Single-residue variants of a nanobody against a ParE-like toxin

The target was a type II bacterial toxin-antitoxin system ParE-like toxin domain-containing protein from Bacillales.

Target sequence: MSEYRYKLSSRAKQVLKKIKDKALLRRYQATMWAICERPFEGDPKVGDLGGVFTVGFRYVDGEHRVAYTVVEDGDTEPFVLILLVGTRENFYEELKRIWKGL

Starting nanobody, numbered sequentially along the chain: EVQLVESGGGLVQPGGSLTLSCAASGFSTSDDVMAWYRQAPGKKRELVAYILDDGFANYMDSVKGRFTISRDNAKNSVYLQMNSLRAEDTAVYYCAKLETSDDPDDEYNYIYWGQGTLVTVSS

The predicted pose of the binder on its target:
């Protein structure tokens, strides 16, 4: 059993709800589940994005990414917060905006 | 009722091969994410490989190139071919089904487990 569960940011929910391609949705769901199994094996980001990890996969329309952080507040079970999902264009600009507003 | 029954475990020498099988009933493996997990003595259960409904497969780094997950939809079965086995692969192997949802923002997927099959790699 995974030690972590995931939660979705409002923006990640918006993007996922717009996906009509069932195979793509399954790729994202499996990716987020796999992140929960090994959350510290993602690509760690630095600088303005310190504390953020990403995992990517290739799909028929290009590269997709999942950005997340691990939330451990000491009083509750730790969880993975999925910050953003999507393709490469403007991904990191949007991610920085989301991360700054947290 | 969802049921997953593993078979094919046993004792094998290092460098050897085994094929694990998972017979599924109560659902179609073609509609869901299927996975193999393993649990070595004194360790947490860990994901080894998964296969999606479209056939895409993914593996943990330590088994890449040695293990292959596959599915036979006609037999409603999932397999794990294990080659070049090492002592560190010794574990109880579990077939698993990840319950997926058509709601794209569901935040939890339930995992159904088989009872496990023991693989021992020892000289």

All structures and effects on binding described here were computed rather than measured.

The first mutant carried leucine in place of Phe56, in CDR2, and was a poorer predicted binder than its parent, the starting design. The phenylalanine had rested against the target's Arg27, whereas the mutant could not be placed on the target with confidence. A flat ring probably suited the arginine side chain better than a branched aliphatic group did.

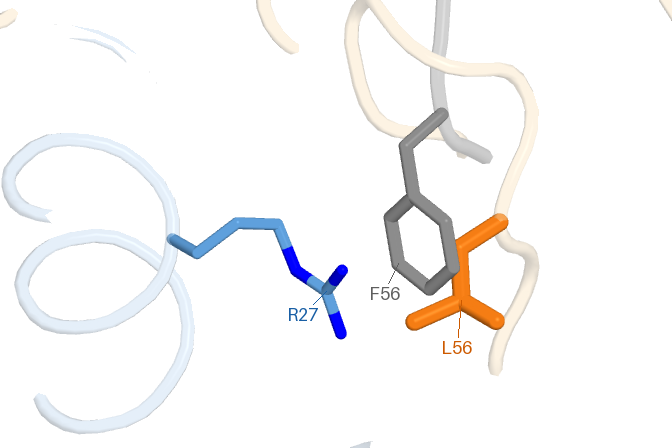
Leucine (orange) in place of Phe56 (gray), with the target's Arg27 in blue. In every panel, a dashed line is a polar contact in that particular model; the text goes by what most predictions agree on, which may be fewer bonds.

With alanine in place of Tyr108, in CDR3, computed binding went down sharply. The tyrosine had only grazed the target's Arg5, yet no reliable complex was obtained without it. So slight a contact did not explain so large a loss.

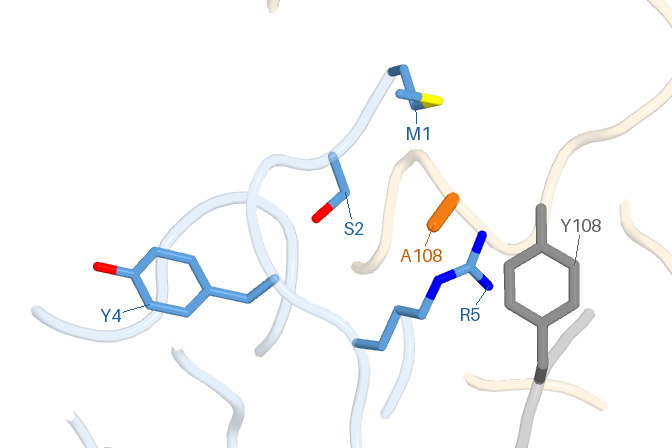
Alanine in place of Tyr108, overlaid on the parent's pose near target residues Met1, Tyr4 and Arg5.

Glycine in place of Asp102, also in CDR3, was expected to hurt considerably. The aspartate had formed salt bridges with the target's Lys22 and Arg26, and the mutant's position was uncertain. Glycine removed the charge that matched this basic patch and may also have loosened the loop.

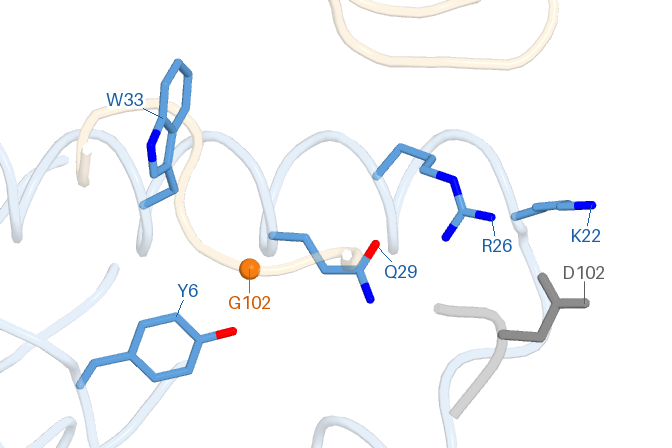
Glycine in place of Asp102, overlaid on the parent's pose near target residues Lys22, Arg26 and Gln29.

Serine in place of Tyr108 had a strongly negative predicted effect. The parent's light contact with the target's Arg5 again gave way to an ill-defined complex. A hydroxyl on a short side chain was apparently no substitute for the whole tyrosine.

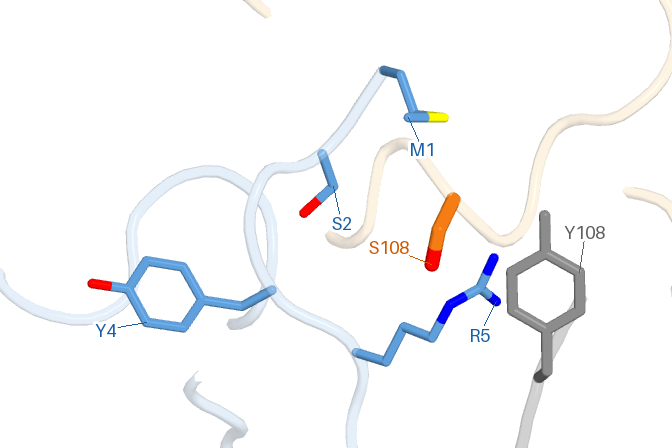
Serine in place of Tyr108, superposed on the parent's pose beside the target's Met1, Tyr4 and Arg5.

Arginine in place of Tyr108 was far inferior by the score, and no dependable binding geometry emerged. Repulsion from the target's Arg5 was possible, but could not account for the alanine and serine results. The simpler inference was that the aromatic ring mattered, perhaps in shaping CDR3.

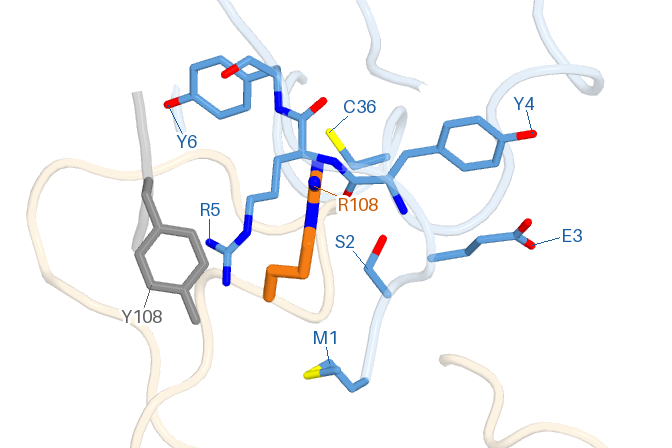
Arginine in place of Tyr108, laid onto the parent's pose near the target's Glu3, Arg5 and Tyr6.

Valine in place of Tyr50, in CDR2, gave a much poorer predicted binder. The tyrosine had packed against Ala30 and Trp33 on a target helix, while the mutant found no convincing fit. Valine was probably too short to cover that nonpolar surface, and the starting design remained the parent.

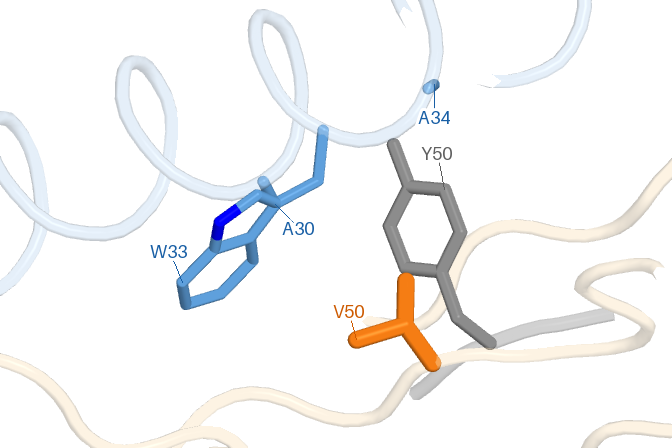
Valine in place of Tyr50, with the target's Ala30, Trp33 and Ala34.

Proline in place of Ser101, in CDR3, was expected to help, and this mutant became the parent. The serine had made backbone hydrogen bonds to the target's Arg26 and Gln29, whereas proline merely brushed Gln29. Elsewhere, the binder's Leu52 gained packing against the target's Ala30, and its Asp54 formed a salt bridge with Arg27. Less favorably, the binder's Pro104 lost its packing on the target's Lys17, and its Asp61 approached the like-charged Glu41. Proline restricts the backbone, so it may have settled the loop in a way that seated CDR2 better.

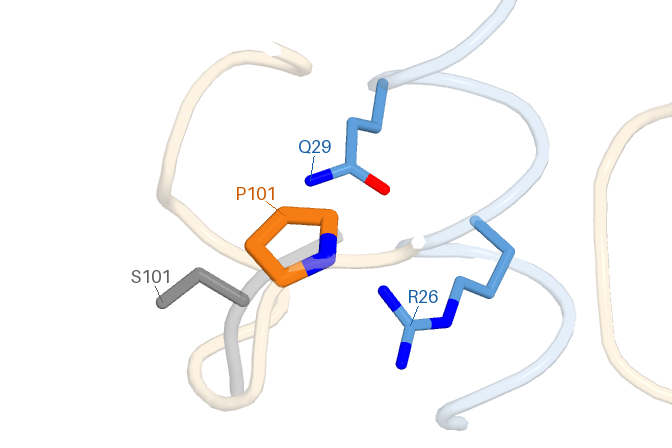
Proline in place of Ser101, beside the target's Arg26 and Gln29.

Histidine in place of Tyr50 sent computed binding steeply down from that of the new parent. Where tyrosine had lain on the target's Ala30 and Trp33, no trustworthy arrangement was found for histidine. Although aromatic, its ring was presumably too small or too polar for this patch.

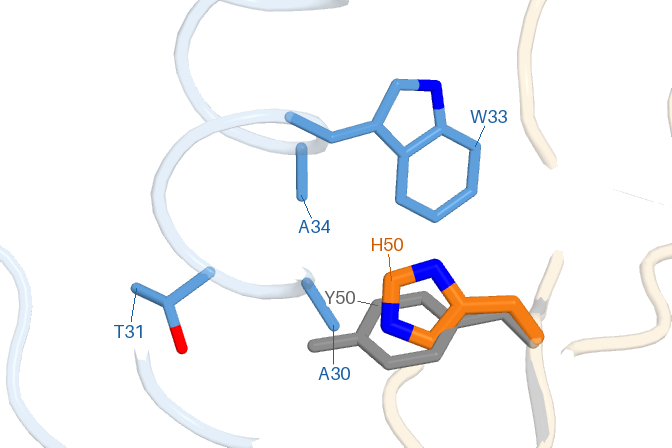
Histidine in place of Tyr50, overlaid on the parent's pose near the target's Ala30, Trp33 and Ala34.

For glutamine in place of Pro104, in CDR3, the predicted effect was strongly negative. In the parent, this proline sat against the target's Leu25, but the mutant's placement was unresolved. A flexible, polar residue may have cost both a hydrophobic contact and a constraint on the loop.

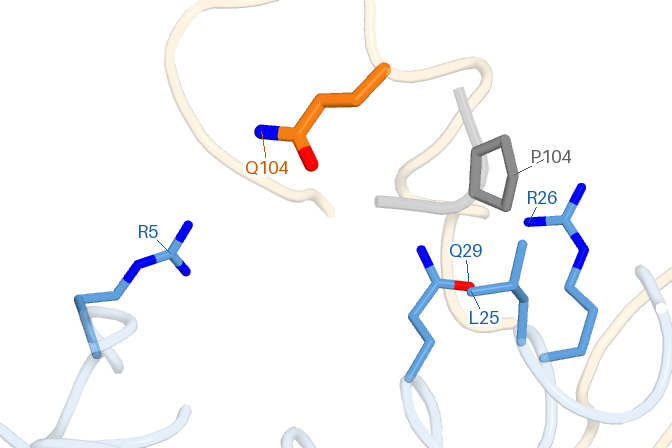
Glutamine in place of Pro104, superposed on the parent's pose near the target's Leu25, Arg26 and Gln29.

Phenylalanine in place of Tyr50 produced a much better predicted binder. Tyrosine had packed against the target's Ala30 and Trp33, and phenylalanine lay against Ala30 and Ala34. The interface also broadened, as the binder's Phe56 met the target's Phe57, its Asn58 hydrogen-bonded to Arg38, and its Asp61 made a backbone hydrogen bond to Glu41. Taken with valine and histidine, this suggested that the site favored a full-sized nonpolar ring, which could sit more comfortably on the helix without a hydroxyl. The edit was carried forward alongside Pro101.

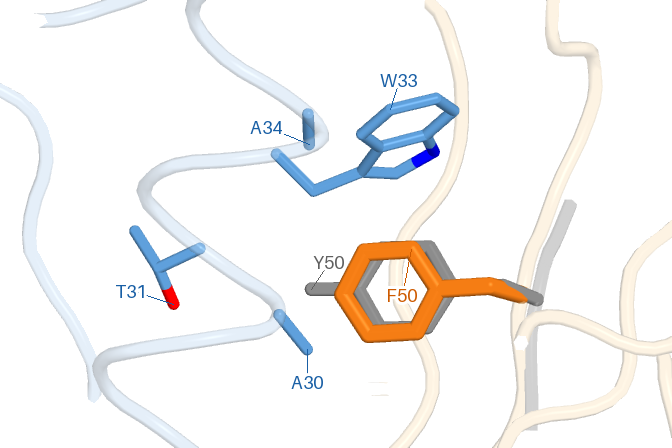
Phenylalanine in place of Tyr50, with target residues Ala30, Thr31, Trp33 and Ala34.

Glycine in place of Tyr108 was far inferior to this parent by the score. The tyrosine by now packed against the target's Trp33, and deleting its side chain left no well-defined complex. As with the other replacements here, loss of the ring was the likely cause, possibly compounded by the flexibility of glycine.

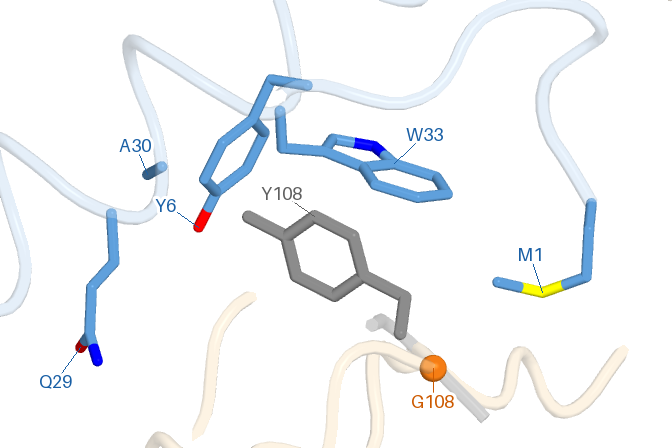
Glycine in place of Tyr108, laid onto the parent's pose near the target's Tyr6, Gln29 and Trp33.

Computed binding went down with asparagine in place of Leu98, near the start of CDR3. Leucine had packed against the target's Trp33, which the polar amide scarcely reached. A salt bridge appeared between the binder's Asp105 and the target's Lys17, but apparently did not repay the loss of hydrophobic cover on the tryptophan.

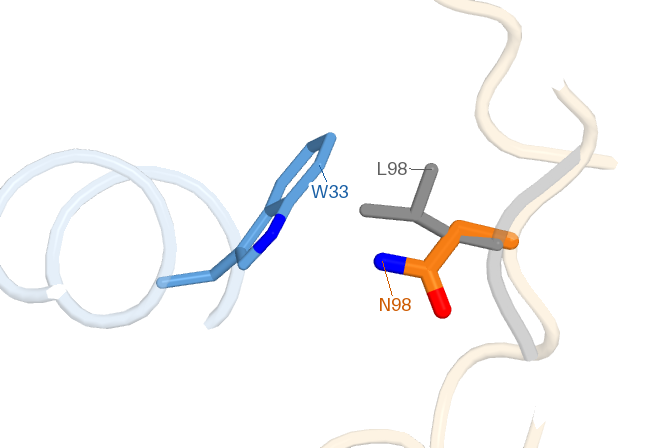
Asparagine in place of Leu98, next to the target's Trp33.

Threonine in place of Asp105, in CDR3, was expected to hurt greatly. The aspartate had lain against the target's Lys13, whereas the mutant adopted a different pose, with threonine against the target's Met1. A negative charge near the lysines of that target helix may have helped to hold the original orientation.

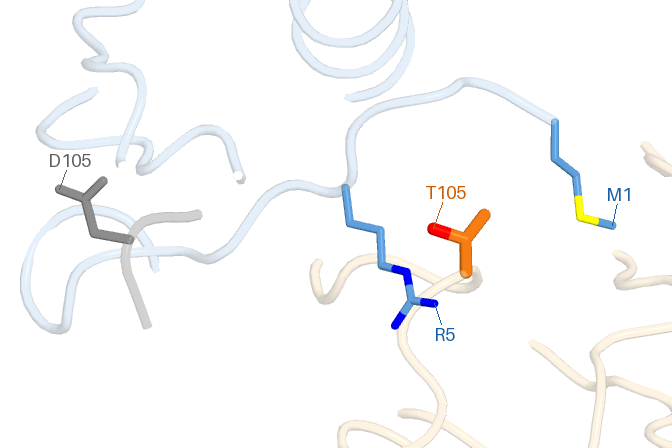
Threonine in place of Asp105, with the parent laid onto the mutant's pose near the target's Met1 and Arg5.

The mutant with tyrosine in place of Leu52, in CDR2, was a far poorer predicted binder. Leucine had fitted against the target's Arg27 and Ala30, and the mutant could not be positioned reliably. There was probably too little room beside the helix for the larger, stiffer side chain.

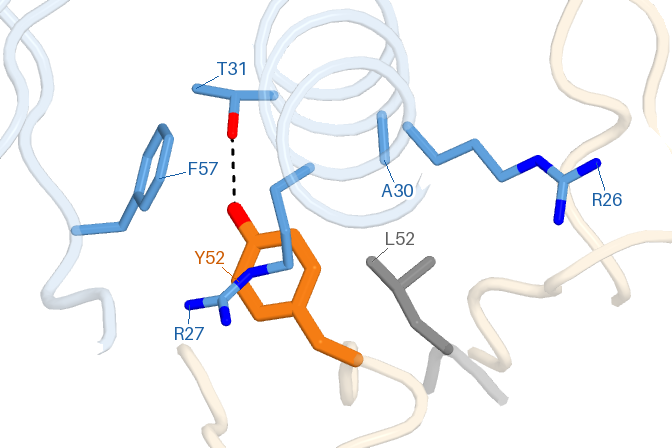
Tyrosine in place of Leu52, among the target's Arg26, Arg27, Ala30 and Phe57.

Serine in place of Asp54, also in CDR2, had a negative predicted effect. The salt bridge to the target's Arg27 disappeared, and serine made no lasting contact of its own. A short neutral side chain seemingly could not replace the charge pairing, so the aspartate was kept.

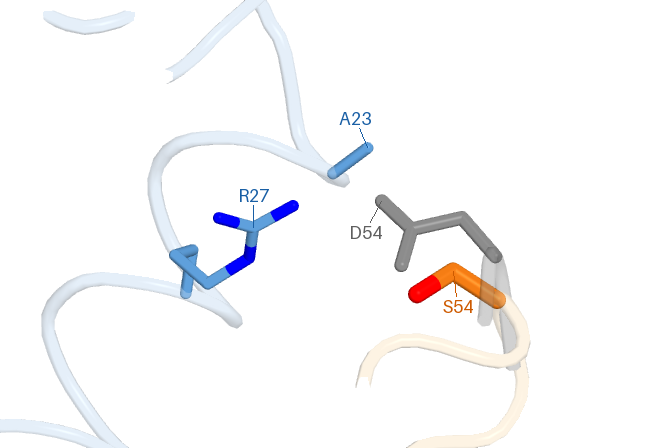
Serine in place of Asp54, with the target's Ala23 and Arg27.

With aspartate in place of Asn109, in CDR3, computed binding went up, and the mutant became the parent. Asparagine had only skimmed the target's Met1, and aspartate made similarly faint contact with Met1 and Arg5. The clearer changes lay elsewhere: the binder's Asp31 and Asp105 formed salt bridges with the target's Arg26 and Lys17, respectively, and its Leu52 packed against Arg26. Added negative charge may have suited the neighborhood of Arg5, although the local contacts alone did not explain the gain.

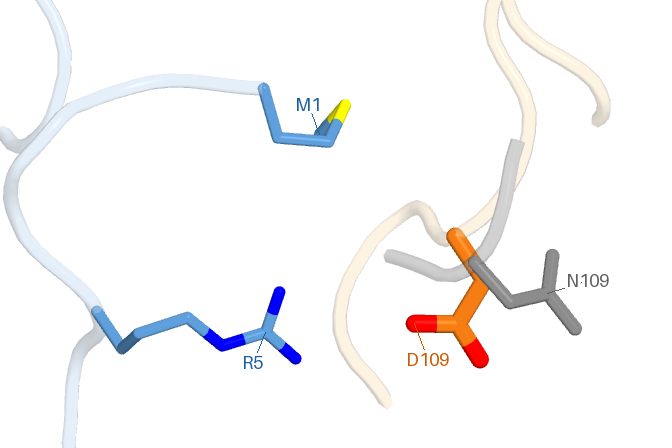
Aspartate in place of Asn109, near the target's Met1 and Arg5.

Tyrosine in place of Asp109 was inferior by the score and was not kept. Unlike the lightly engaged aspartate, it packed against the target's Arg5, Tyr6 and Trp33 and made a backbone hydrogen bond to Arg5. The binder's Val33 also gained contact with the target's Ala30, and its Ala35 and Tyr37 gained packing and a hydrogen bond, respectively, with Trp33. However, the binder's Leu52 and Glu107 lost their packing on the target's Arg26 and Arg5, and its Asp106 lost a backbone hydrogen bond to Tyr6. These losses, together with that of the charge, may have outweighed the new contacts.

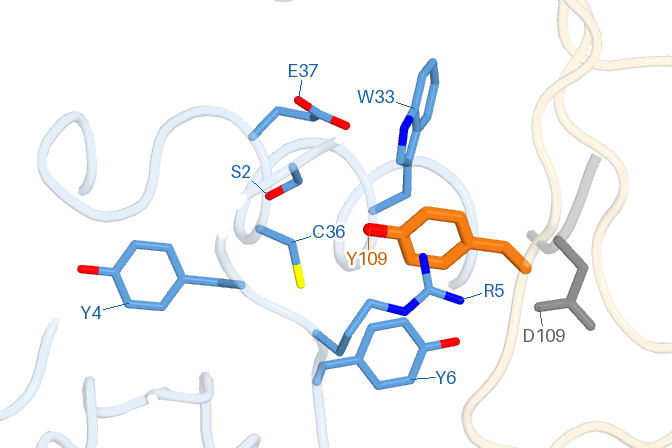
Tyrosine in place of Asp109, with target residues Arg5, Tyr6, Trp33 and Glu37.

The best design overall combined Phe50, Pro101 and Asp109. It was a far better predicted binder than the starting nanobody, and its interface was modelled with confidence.

Final sequence: EVQLVESGGGLVQPGGSLTLSCAASGFSTSDDVMAWYRQAPGKKRELVAFILDDGFANYMDSVKGRFTISRDNAKNSVYLQMNSLRAEDTAVYYCAKLETPDDPDDEYDYIYWGQGTLVTVSS

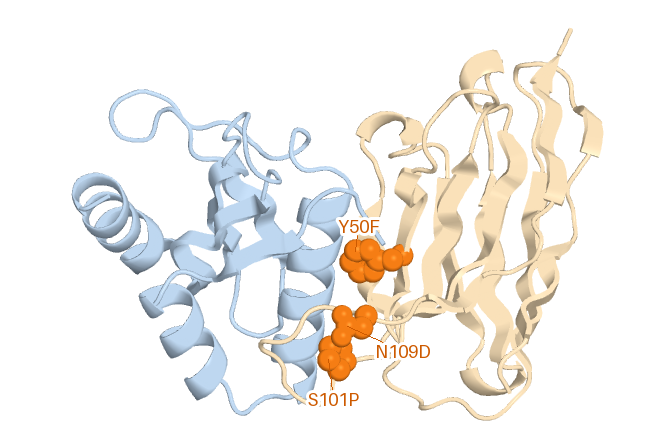
The whole final complex, with the target pale blue, the binder pale orange and the side chains that differ from the start as orange spheres.

The predictions favored a binder that covered the target's helical patch of Ala30, Trp33 and Ala34 with closely fitted, largely nonpolar side chains. On the binder, this meant phenylalanine at position 50, leucine at 52 and 98, and tyrosine at 108, with Val33, Tyr37 and Leu47 also surrounding the tryptophan, though these were never varied. An aromatic ring was preferred to leucine at binder position 56, against the target's Arg27 and Phe57.

Around this core, the predictions favored acidic binder residues toward the target's arginines and lysines: Asp54 facing Arg27, Asp105 beside Lys13 and Lys17, and Asp109 near Arg5. The binder's Asp102 mattered in the starting design, although its salt bridges were absent from the final model. Prolines were preferred at 101 and 104, probably because they steadied CDR3. The changes to avoid were small or polar replacements in the core, extra bulk at 52, removal of the ring at 108 and loss of these acidic groups, even where the substitute made more contact with the target.